# A helical minibinder against a Clostridium tyrosine recombinase

The target is a tyrosine-type recombinase/integrase from Clostridium, or possibly one domain of it. Its family cuts and rejoins DNA.

Target sequence: MKTRVINIEEYKAILTTIGSGFTFKVNGADRKFRPNQRVKLALMLEGNLGVRIGDTLNLTLNSFRNNGTNIVLDIVEEKTGKNRTFTAPKELYLVVKEYALDNKLSTDDKLFPITERAVQKQLKIVCNYLGLENISTHSFRKFYANEIFNNNGQNIELVRALLQHSTIAITQKYLGVSSKEIESAISNHVHIV

The site is mostly helical, with loops and short stretches of strand contributing. The binder has 63 residues in three helices.

Starting binder: DVDEEIASMSADELWDSIIAVVMILVFFRQNGVGSPEQKRALLELLEKLNEAYDEKMEEEDAQ

The two are predicted to dock like this:
């Protein structure tokens, strides 16, 4: 099945429906999808942070650090062993803290003790109910990428970090330009005092 | 050969490349840089990376 990106309206509809619950029919019999704040929040984090669903499901409260100014999220990617650090929005962190309090989780407890397969299964039920096709957990990660693309804000530091990332090589080969040429274009817009 | 390199990349490498290309495109748009040819080439690369990523993720999900 070919996974597609979801737009902001679909993102909101899916998460609201997961959080509210609903009744649906299986072979003519009524079944209940109970309100599921766990799956709702896991998919919300994936769509806002762009990490693999498997790494999202491994998050704990200790994954988040307050460094005095910002909330920092530290992840060790399960499949690569890479360390990744993000600035997490304070509002998102507060939602996570409230969820953890509501579920009586300690700081070392997994926020989402559920399998990736189970998340995908529940997402399928919700999408069938909403009449949405070709959506999986990967659609939420793609939502993250799409929201970056639609961002009108300037983010020179992210581009500078990308030039140090191992994947810039494929971009250089495809364009026929060196990293120095890209770096020079970026440097013309940065003033160091 | 770009197509051959993409075929050999892991899902994680493909994802990182997708984000890199997206961020470069955003930088080009926001700062008024990059030729139309460069922007078109990046969009074509992004399409290839997304297709390869989708294939790798479908394979992972089937396992």
């Amino acid at each position: 099945m070919k996974t597609r990106v979801i737009n902001i309206e679909e993102y909101k509809a899916i998460l609201t429906t997961i959080g509210s619950g609903f009744t649906f029919k299986v072979n003519g019999a009524d079944r209940k999808f109970r309100p599921n704040q766990r799956v709702k929040l896991a998919l919300m984090l994936e769509g806002n942070l762009g990490v693999r669903i498997g790494d999202t499901l491994n998050l704990t409260l200790n994954s988040f650090r307050n460094n005095g100014t910002n909330i920092v999220l530290d992840i060790v990617e399960e499949k690569t062993g890479k360390n990744r650090t993000f600035t997490a929005p304070k509002e998102l962190y507060l939602v996570v803290k409230e969820y953890a309090l509501d579920n009586k989780l300690s700081t070392d407890d997994k926020l989402f003790p559920i399998t990736e397969r189970a998340v995908q299964k529940q997402l399928k039920i919700v999408c069938n109910y909403l009449g949405l096709e070709n959506i999986s957990t990967h659609s939420f990660r793609k939502f993250y990428a799409n929201e970056i693309f639609n961002n009108n804000g300037q983010n020179i530091e992210l581009v500078r970090a990308l030039l140090q990332h191992s994947t810039i090589a494929i971009t250089q080969k495809y364009l026929g330009v060196s990293s120095k040429e890209i770096e020079s274009a970026i440097s013309n817009h940065v003033h160091i005092v | 050969d770009v197509d051959e390199e993409i075929a050999s990349m892991s899902a994680d490498e493909l994802w990182d490349s997708i984000i890199a290309v997206v961020m470069i495109l955003v930088f080009f748009r926001q700062n008024g840089v990059g030729s139309p040819e460069q922007k078109r080439a990046l969009l074509e690369l992004l399409e290839k990376l997304n297709e390869a990523y989708d294939e790798k993720m479908e394979e992972e999900d089937a396992q």

All structures and binding effects described here are computed, not measured. Each step changes binder residues in the baseline, the best design so far, and the contact partners named are the target's.

## The charged contacts of helices 2 and 3

Step 1 changes Val21 to Leu in helix 2 and Glu60 to Gln in helix 3, and scores far below the baseline. Val21 only grazes Thr171, while Glu60 forms salt bridges with Arg52 and Lys79. Neutral Gln cannot match that pairing, a plausible cost, but the variant has no reliable placement to inspect.

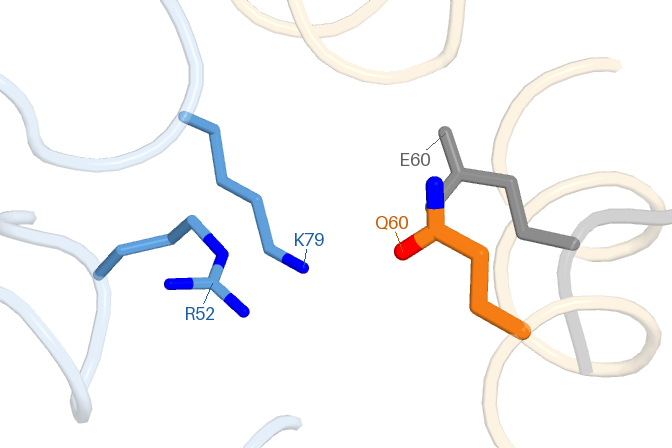
Glu60 to Gln beside Arg52 and Lys79, with the old side chain gray, the new one orange and target residues blue. Here and below, any dashes link polar atoms that lie close in one sampled model; the discussion ignores those that don't recur across predictions.

Step 2 changes Asp16 to Leu and Gln30 to Leu in helix 2, and Leu42 to Glu in helix 3. The predicted effect is negative, and the placement is again uncertain. Asp16 pairs with Lys82 and Arg84, Gln30 hydrogen-bonds to the Asn152 backbone, and Leu42 rests on Leu175. Each replacement is chemically ill suited to the old contact.

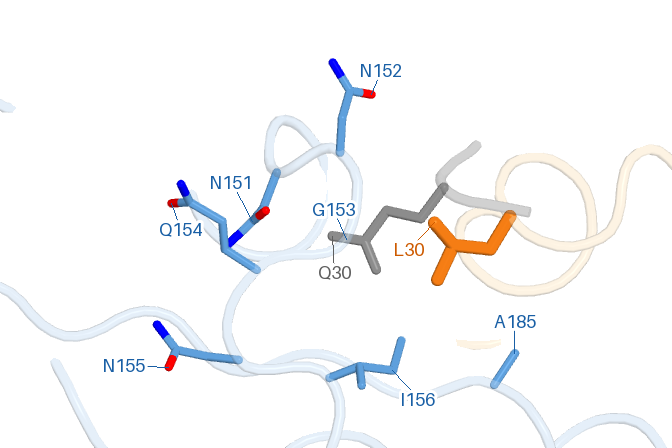
Gln30 to Leu near the target's Asn152 and Gln154.

## The nonpolar face of helix 2 and its surroundings

Step 3 changes Trp15 to Phe, Val22 to Ile and Met23 to Ala, all in helix 2. This better predicted binder becomes the baseline. Phe15 keeps Trp's contact with Arg141 and adds Tyr144 and Ala145, while Ile22 adds Ala145 to Ile148 and Phe149. Ala23 touches Leu163 where Met reached Ile148, Leu158 and Leu162. The helix may sit more snugly, though no single change can take the credit.

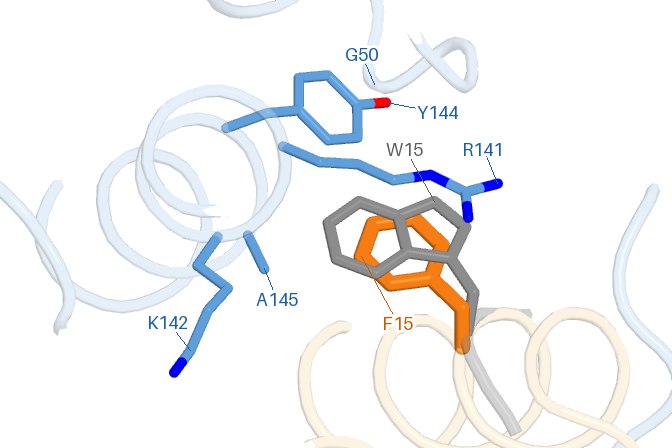
Trp15 to Phe among the target's Arg141, Tyr144 and Ala145.

Step 4 changes Glu5 to Tyr in helix 1, Gln30 to Leu, and Glu58 to Arg in helix 3. It scores level with the baseline and is not kept. Tyr5 trades a salt bridge with Lys173 for packing against it and Ile170. Leu30 firms up a loose contact, resting on Gln154 and Ile156, and position 58 stays peripheral. Tolerance of Leu30 here hints that step 2 suffered from its other changes.

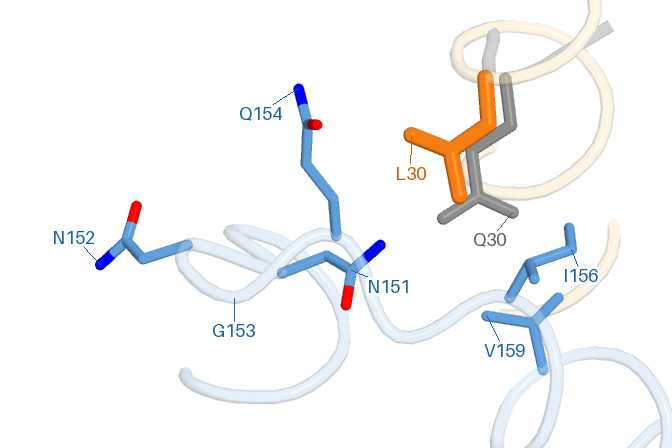
Gln30 to Leu beside the target's Gln154 and Ile156.

Step 5 changes Ile19 to Val and Ala23 to Leu, with a strongly negative predicted effect. The shorter Val19 gives up firm packing on Tyr144, Ala145 and Leu162. Leu23 meets Ile148 and Val159 instead of Leu163, which the binder's Phe27 also loses. This surface seems sensitive to where the bulk lies.

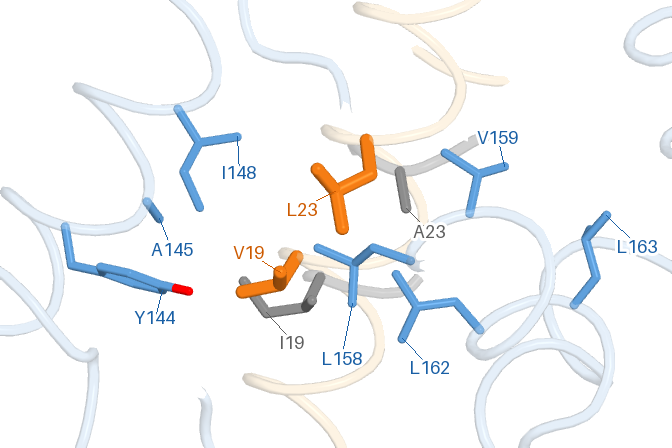
Ala23 to Leu and Ile19 to Val against the target's Tyr144, Ile148, Val159 and Leu163.

Step 6 changes Phe28 to His in helix 2 and Glu60 to Gln, and underperforms in silico. The more polar His28 loses Phe's contact with Ile182, and Gln60 lets go of Arg52 and Lys79. Either loss could matter.

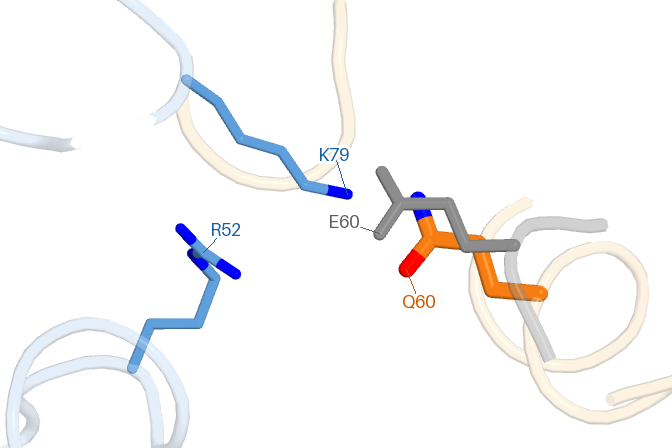
Glu60 to Gln near the target's Arg52 and Lys79.

Step 7 changes Ile24 to Val and Val26 to Ala in helix 2, giving a much poorer predicted binder. Ile24 lies against Ile168 and Thr171, and Val26 against Phe149 and Val159. Their smaller replacements only brush the target, probably leaving the core underfilled.

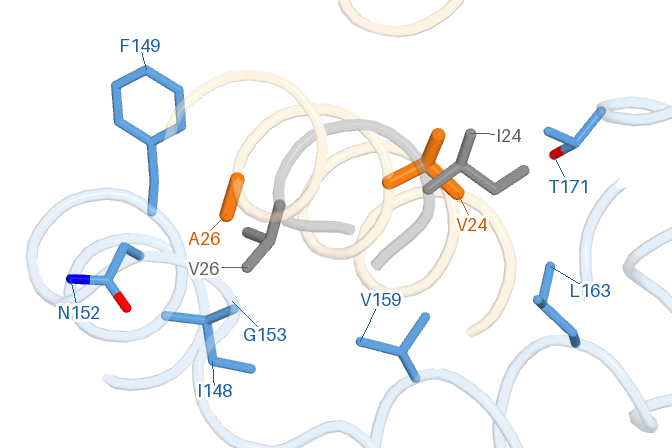
Val26 to Ala and Ile24 to Val near the target's Phe149, Val159 and Thr171.

Step 8 changes Val21 to Ile and Ile22 to Tyr, plus Gln38 to Leu in helix 3. It scores far below the baseline. Positions 21 and 38 make little contact before or after. Tyr22 keeps Ala145 and Phe149 but loses Ile148, and the binder's Ala23 leaves Leu163, suggesting that the large ring displaces the helix.

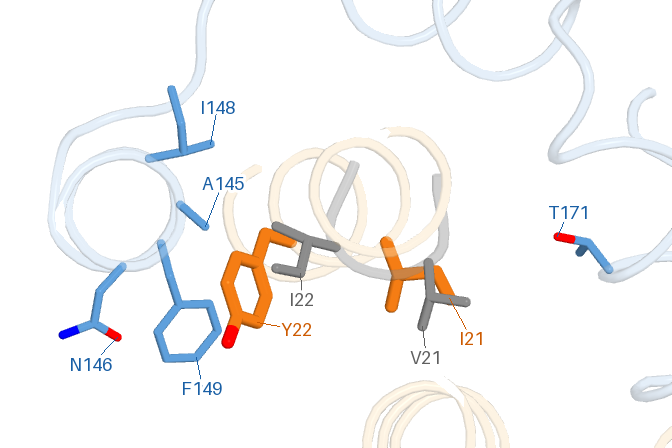
Ile22 to Tyr and Val21 to Ile with the target's Ala145, Ile148, Phe149 and Thr171.

## The flanks of the core

Step 9 changes Ser17 to Glu in helix 2 and Met57 to Ile in helix 3. It outperforms the baseline in silico and replaces it. Ser17 has no lasting partner, whereas the longer Glu skims Thr167 through Thr171. Ile57 rests on His138 as Met did. Elsewhere, the binder's Met9 gains Ile170, Glu13 pairs with Lys82 and Phe15 reaches Gly50, so the benefit may be indirect.

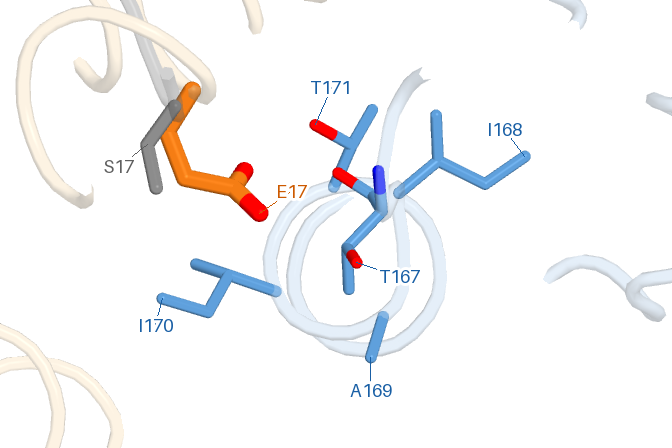
Ser17 to Glu alongside the target's Thr167 through Thr171.

Step 10 changes Leu45 to Ile and Ile57 to Phe in helix 3, and the predicted effect is sharply negative. Leu45 spans Ile170, Thr171 and Tyr174, but Ile, which branches nearer the backbone, keeps only Tyr174. Phe57 adds Thr3 to His138, yet the binder's Asp61 loses its hydrogen bond to His138. Shape may be at fault in either place.

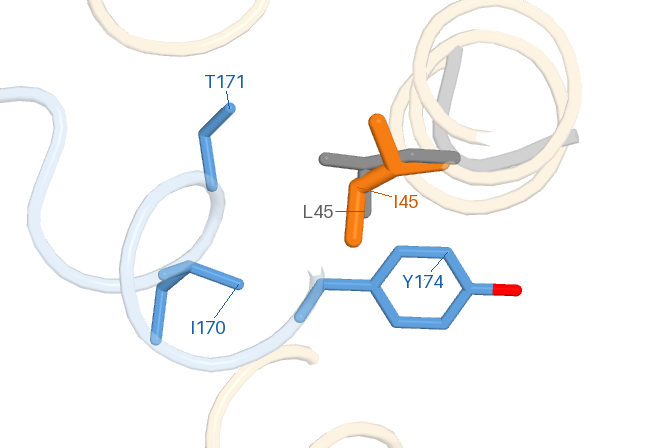
Leu45 to Ile facing the target's Ile170, Thr171 and Tyr174.

Step 11 changes Ile24 to Ala and Arg29 to Met in helix 2, and Glu44 to Arg in helix 3. The result is a poorer predicted binder. Ala24 no longer reaches Leu163. Met29 lies against Phe149, but its side chain cannot donate Arg's hydrogen bond to that residue's backbone. Arg44 loses Glu's hydrogen bond to Tyr174.

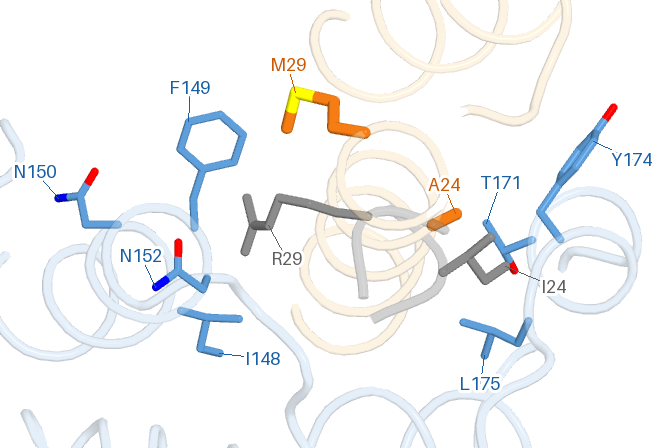
Arg29 to Met and Ile24 to Ala near the target's Phe149 and Thr171.

Step 12 changes Phe15 to Met and Glu60 to Met, and underperforms badly in silico. It removes both the ring lying against Gly50, Arg141, Tyr144 and Ala145 and the charge paired with Arg52 and Lys79. No dependable placement emerges to show which matters more.

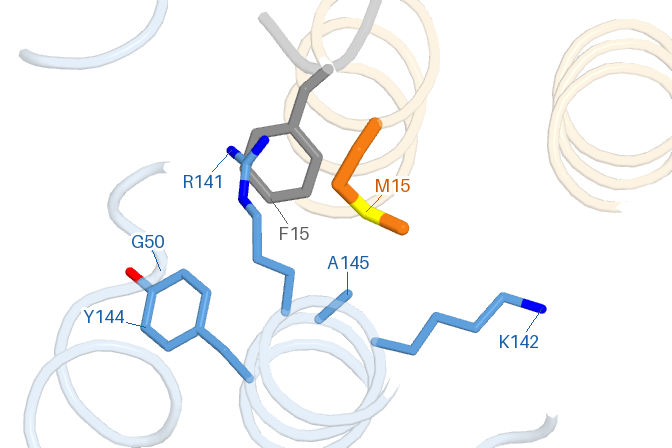
Phe15 to Met near the target's Gly50, Arg141, Tyr144 and Ala145.

Step 13 changes Asp12 to Leu in helix 2 and Asp61 to Glu in helix 3, and scores below the baseline. Leu12 touches Arg52 and Lys79 and removes a possible repulsion with Glu77, but forfeits salt bridges to Arg52 and Arg141. The longer Glu61 hydrogen-bonds to Ser136 instead of His138. The new contacts apparently do not repay the old.

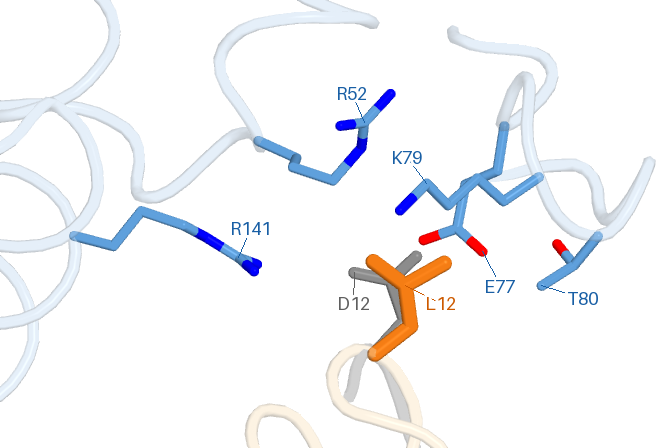
Asp12 to Leu among the target's Arg52, Glu77, Lys79 and Arg141.

## Around the target's Phe149, Tyr174 and His138

Step 14 changes Ala11 to Ser and Leu25 to Ile in helix 2. The predicted effect is positive, and both are carried forward. Ser11 loses Ala's faint contact with Arg52, while Ile25 sits firmly on Phe149, which Leu only grazes in the preceding baseline. The binder's Phe27 also regains Leu163. Tighter packing may explain the gain, which comes even as Glu60 loses Arg52.

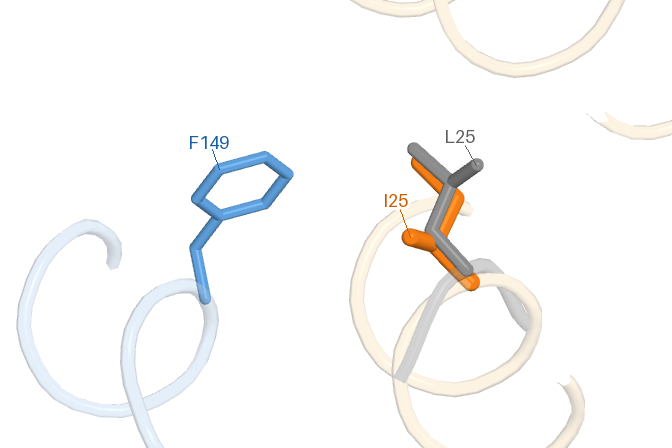
Leu25 to Ile against the target's Phe149.

Step 15 changes Glu5 to Gln, Ile19 to Met and Val21 to Ala. The predicted effect is neutral, so the baseline stays. Gln5 holds Lys173 by a hydrogen bond instead of a salt bridge. Met19 keeps Tyr144 and Ala145, exchanging Leu162 for Ile148, and Ala21 remains marginal. Met seems to supply the reach that Val19 lacks.

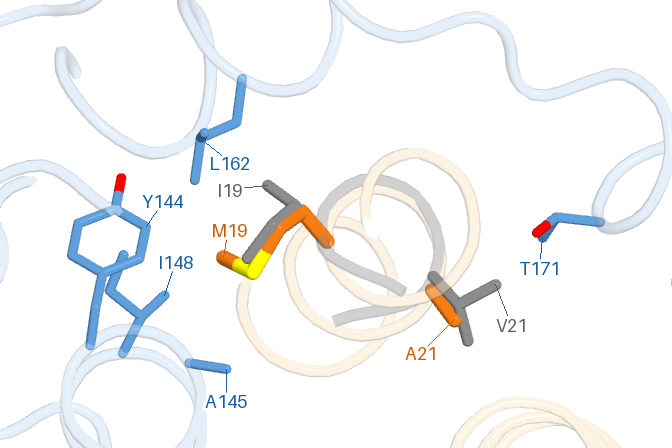
Ile19 to Met and Val21 to Ala with the target's Tyr144, Ala145, Ile148 and Thr171.

Step 16 changes Val2 to Ala in helix 1 and Arg29 to Tyr, giving a far poorer predicted binder. Val2 covers Lys173 and Tyr174, whereas Ala hardly reaches Tyr174. Tyr29 loses the hydrogen bond to the Phe149 backbone, and the binder's Glu44 loses its bond to Tyr174. Both regions appear to loosen.

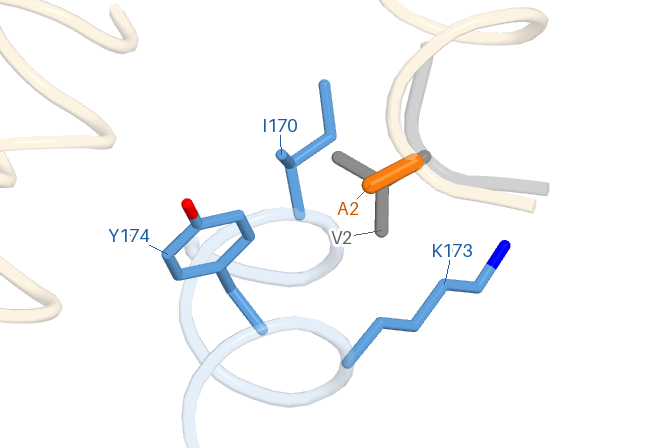
Val2 to Ala beside the target's Lys173 and Tyr174.

Step 17 changes Phe15 to Trp and Glu17 to Ser, restoring the starting residues. It scores about the same and is not adopted. Trp15 keeps Arg141 and Ala145 but loses Gly50 and Tyr144, and Ser17 withdraws from Ile170, which the binder's Val2 and Ile6 now touch. The gains of steps 3 and 9 may therefore owe more to their other changes.

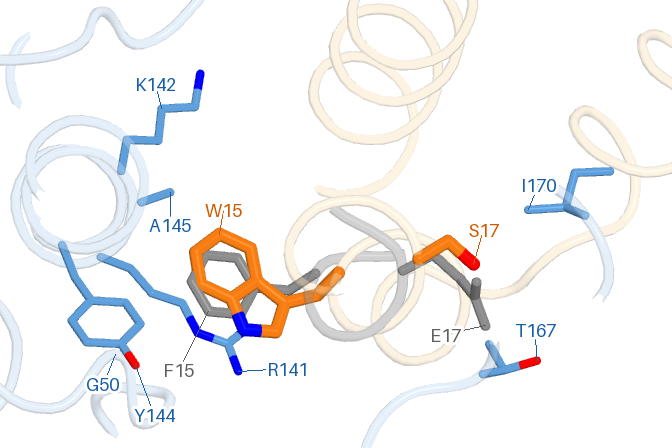
Phe15 to Trp and Glu17 to Ser near the target's Arg141, Ala145 and Ile170.

Step 18 changes Arg29 to Asn, Ile57 to Met and Asp61 to Asn, with a large negative predicted effect. Met57 still rests on His138, but Asn61 loses Asp's hydrogen bond to it, and the short Asn29 misses the Phe149 backbone. The lost hydrogen bonds are plausible causes, though reversing the change at 57 may contribute.

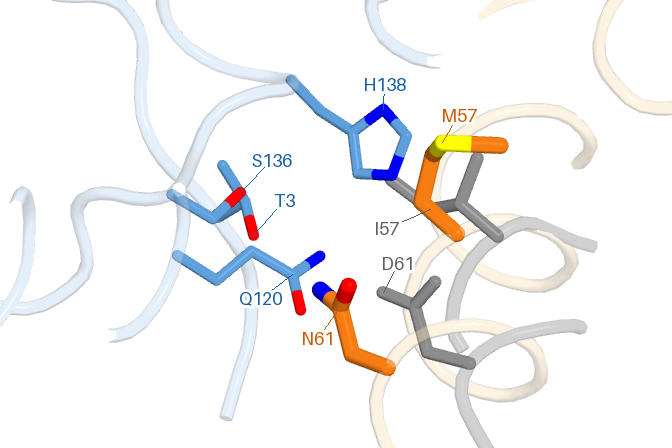
Asp61 to Asn and Ile57 to Met around the target's His138.

## The interface as a whole

The best design comes from step 14 and combines Ser11, Phe15, Glu17, Ile22, Ala23, Ile25 and Ile57. It scores far above the start, with a confidently predicted interface.

Final binder: DVDEEIASMSSDELFDEIIAVIAIIVFFRQNGVGSPEQKRALLELLEKLNEAYDEKIEEEDAQ

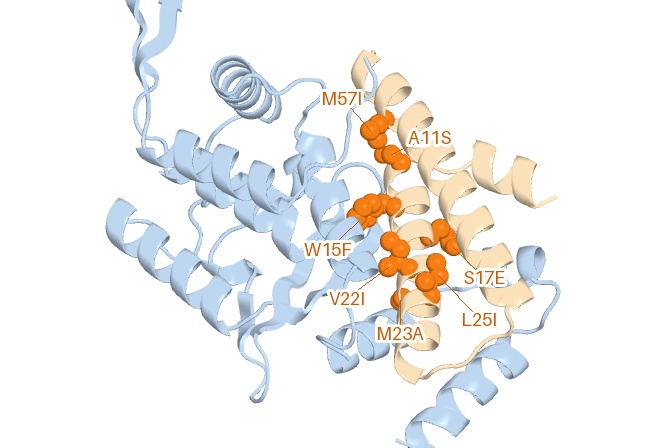
The final complex, with the target pale blue, the binder pale orange and side chains that differ from the start as orange spheres.

Because changes always come in groups, each positional preference is an inference. The predictions favor a closely fitted nonpolar helix 2 against the target's Tyr144, Ala145, Ile148, Phe149, Val159 and Leu163. On the binder, that means an aromatic ring at 15, Ile or Met at 19, a small Ala23, Ile at 22, 24 and 25, and Val26. Binder Val2 and Leu45 cover the target's Tyr174.

Around this core, the predictions favor binder acids at 12, 16 and 60, facing the target's Arg141, Lys82, Arg84 and Lys79. They also favor hydrogen bonds from binder Arg29, Glu44 and Asp61 to the Phe149 backbone, Tyr174 and His138, respectively. Binder positions 5, 17 and 30 look more forgiving. The changes to avoid, on these predictions, are neutralizing those acids, replacing Arg29, shrinking 19, 24 or 26, and adding bulk at 22 or 23.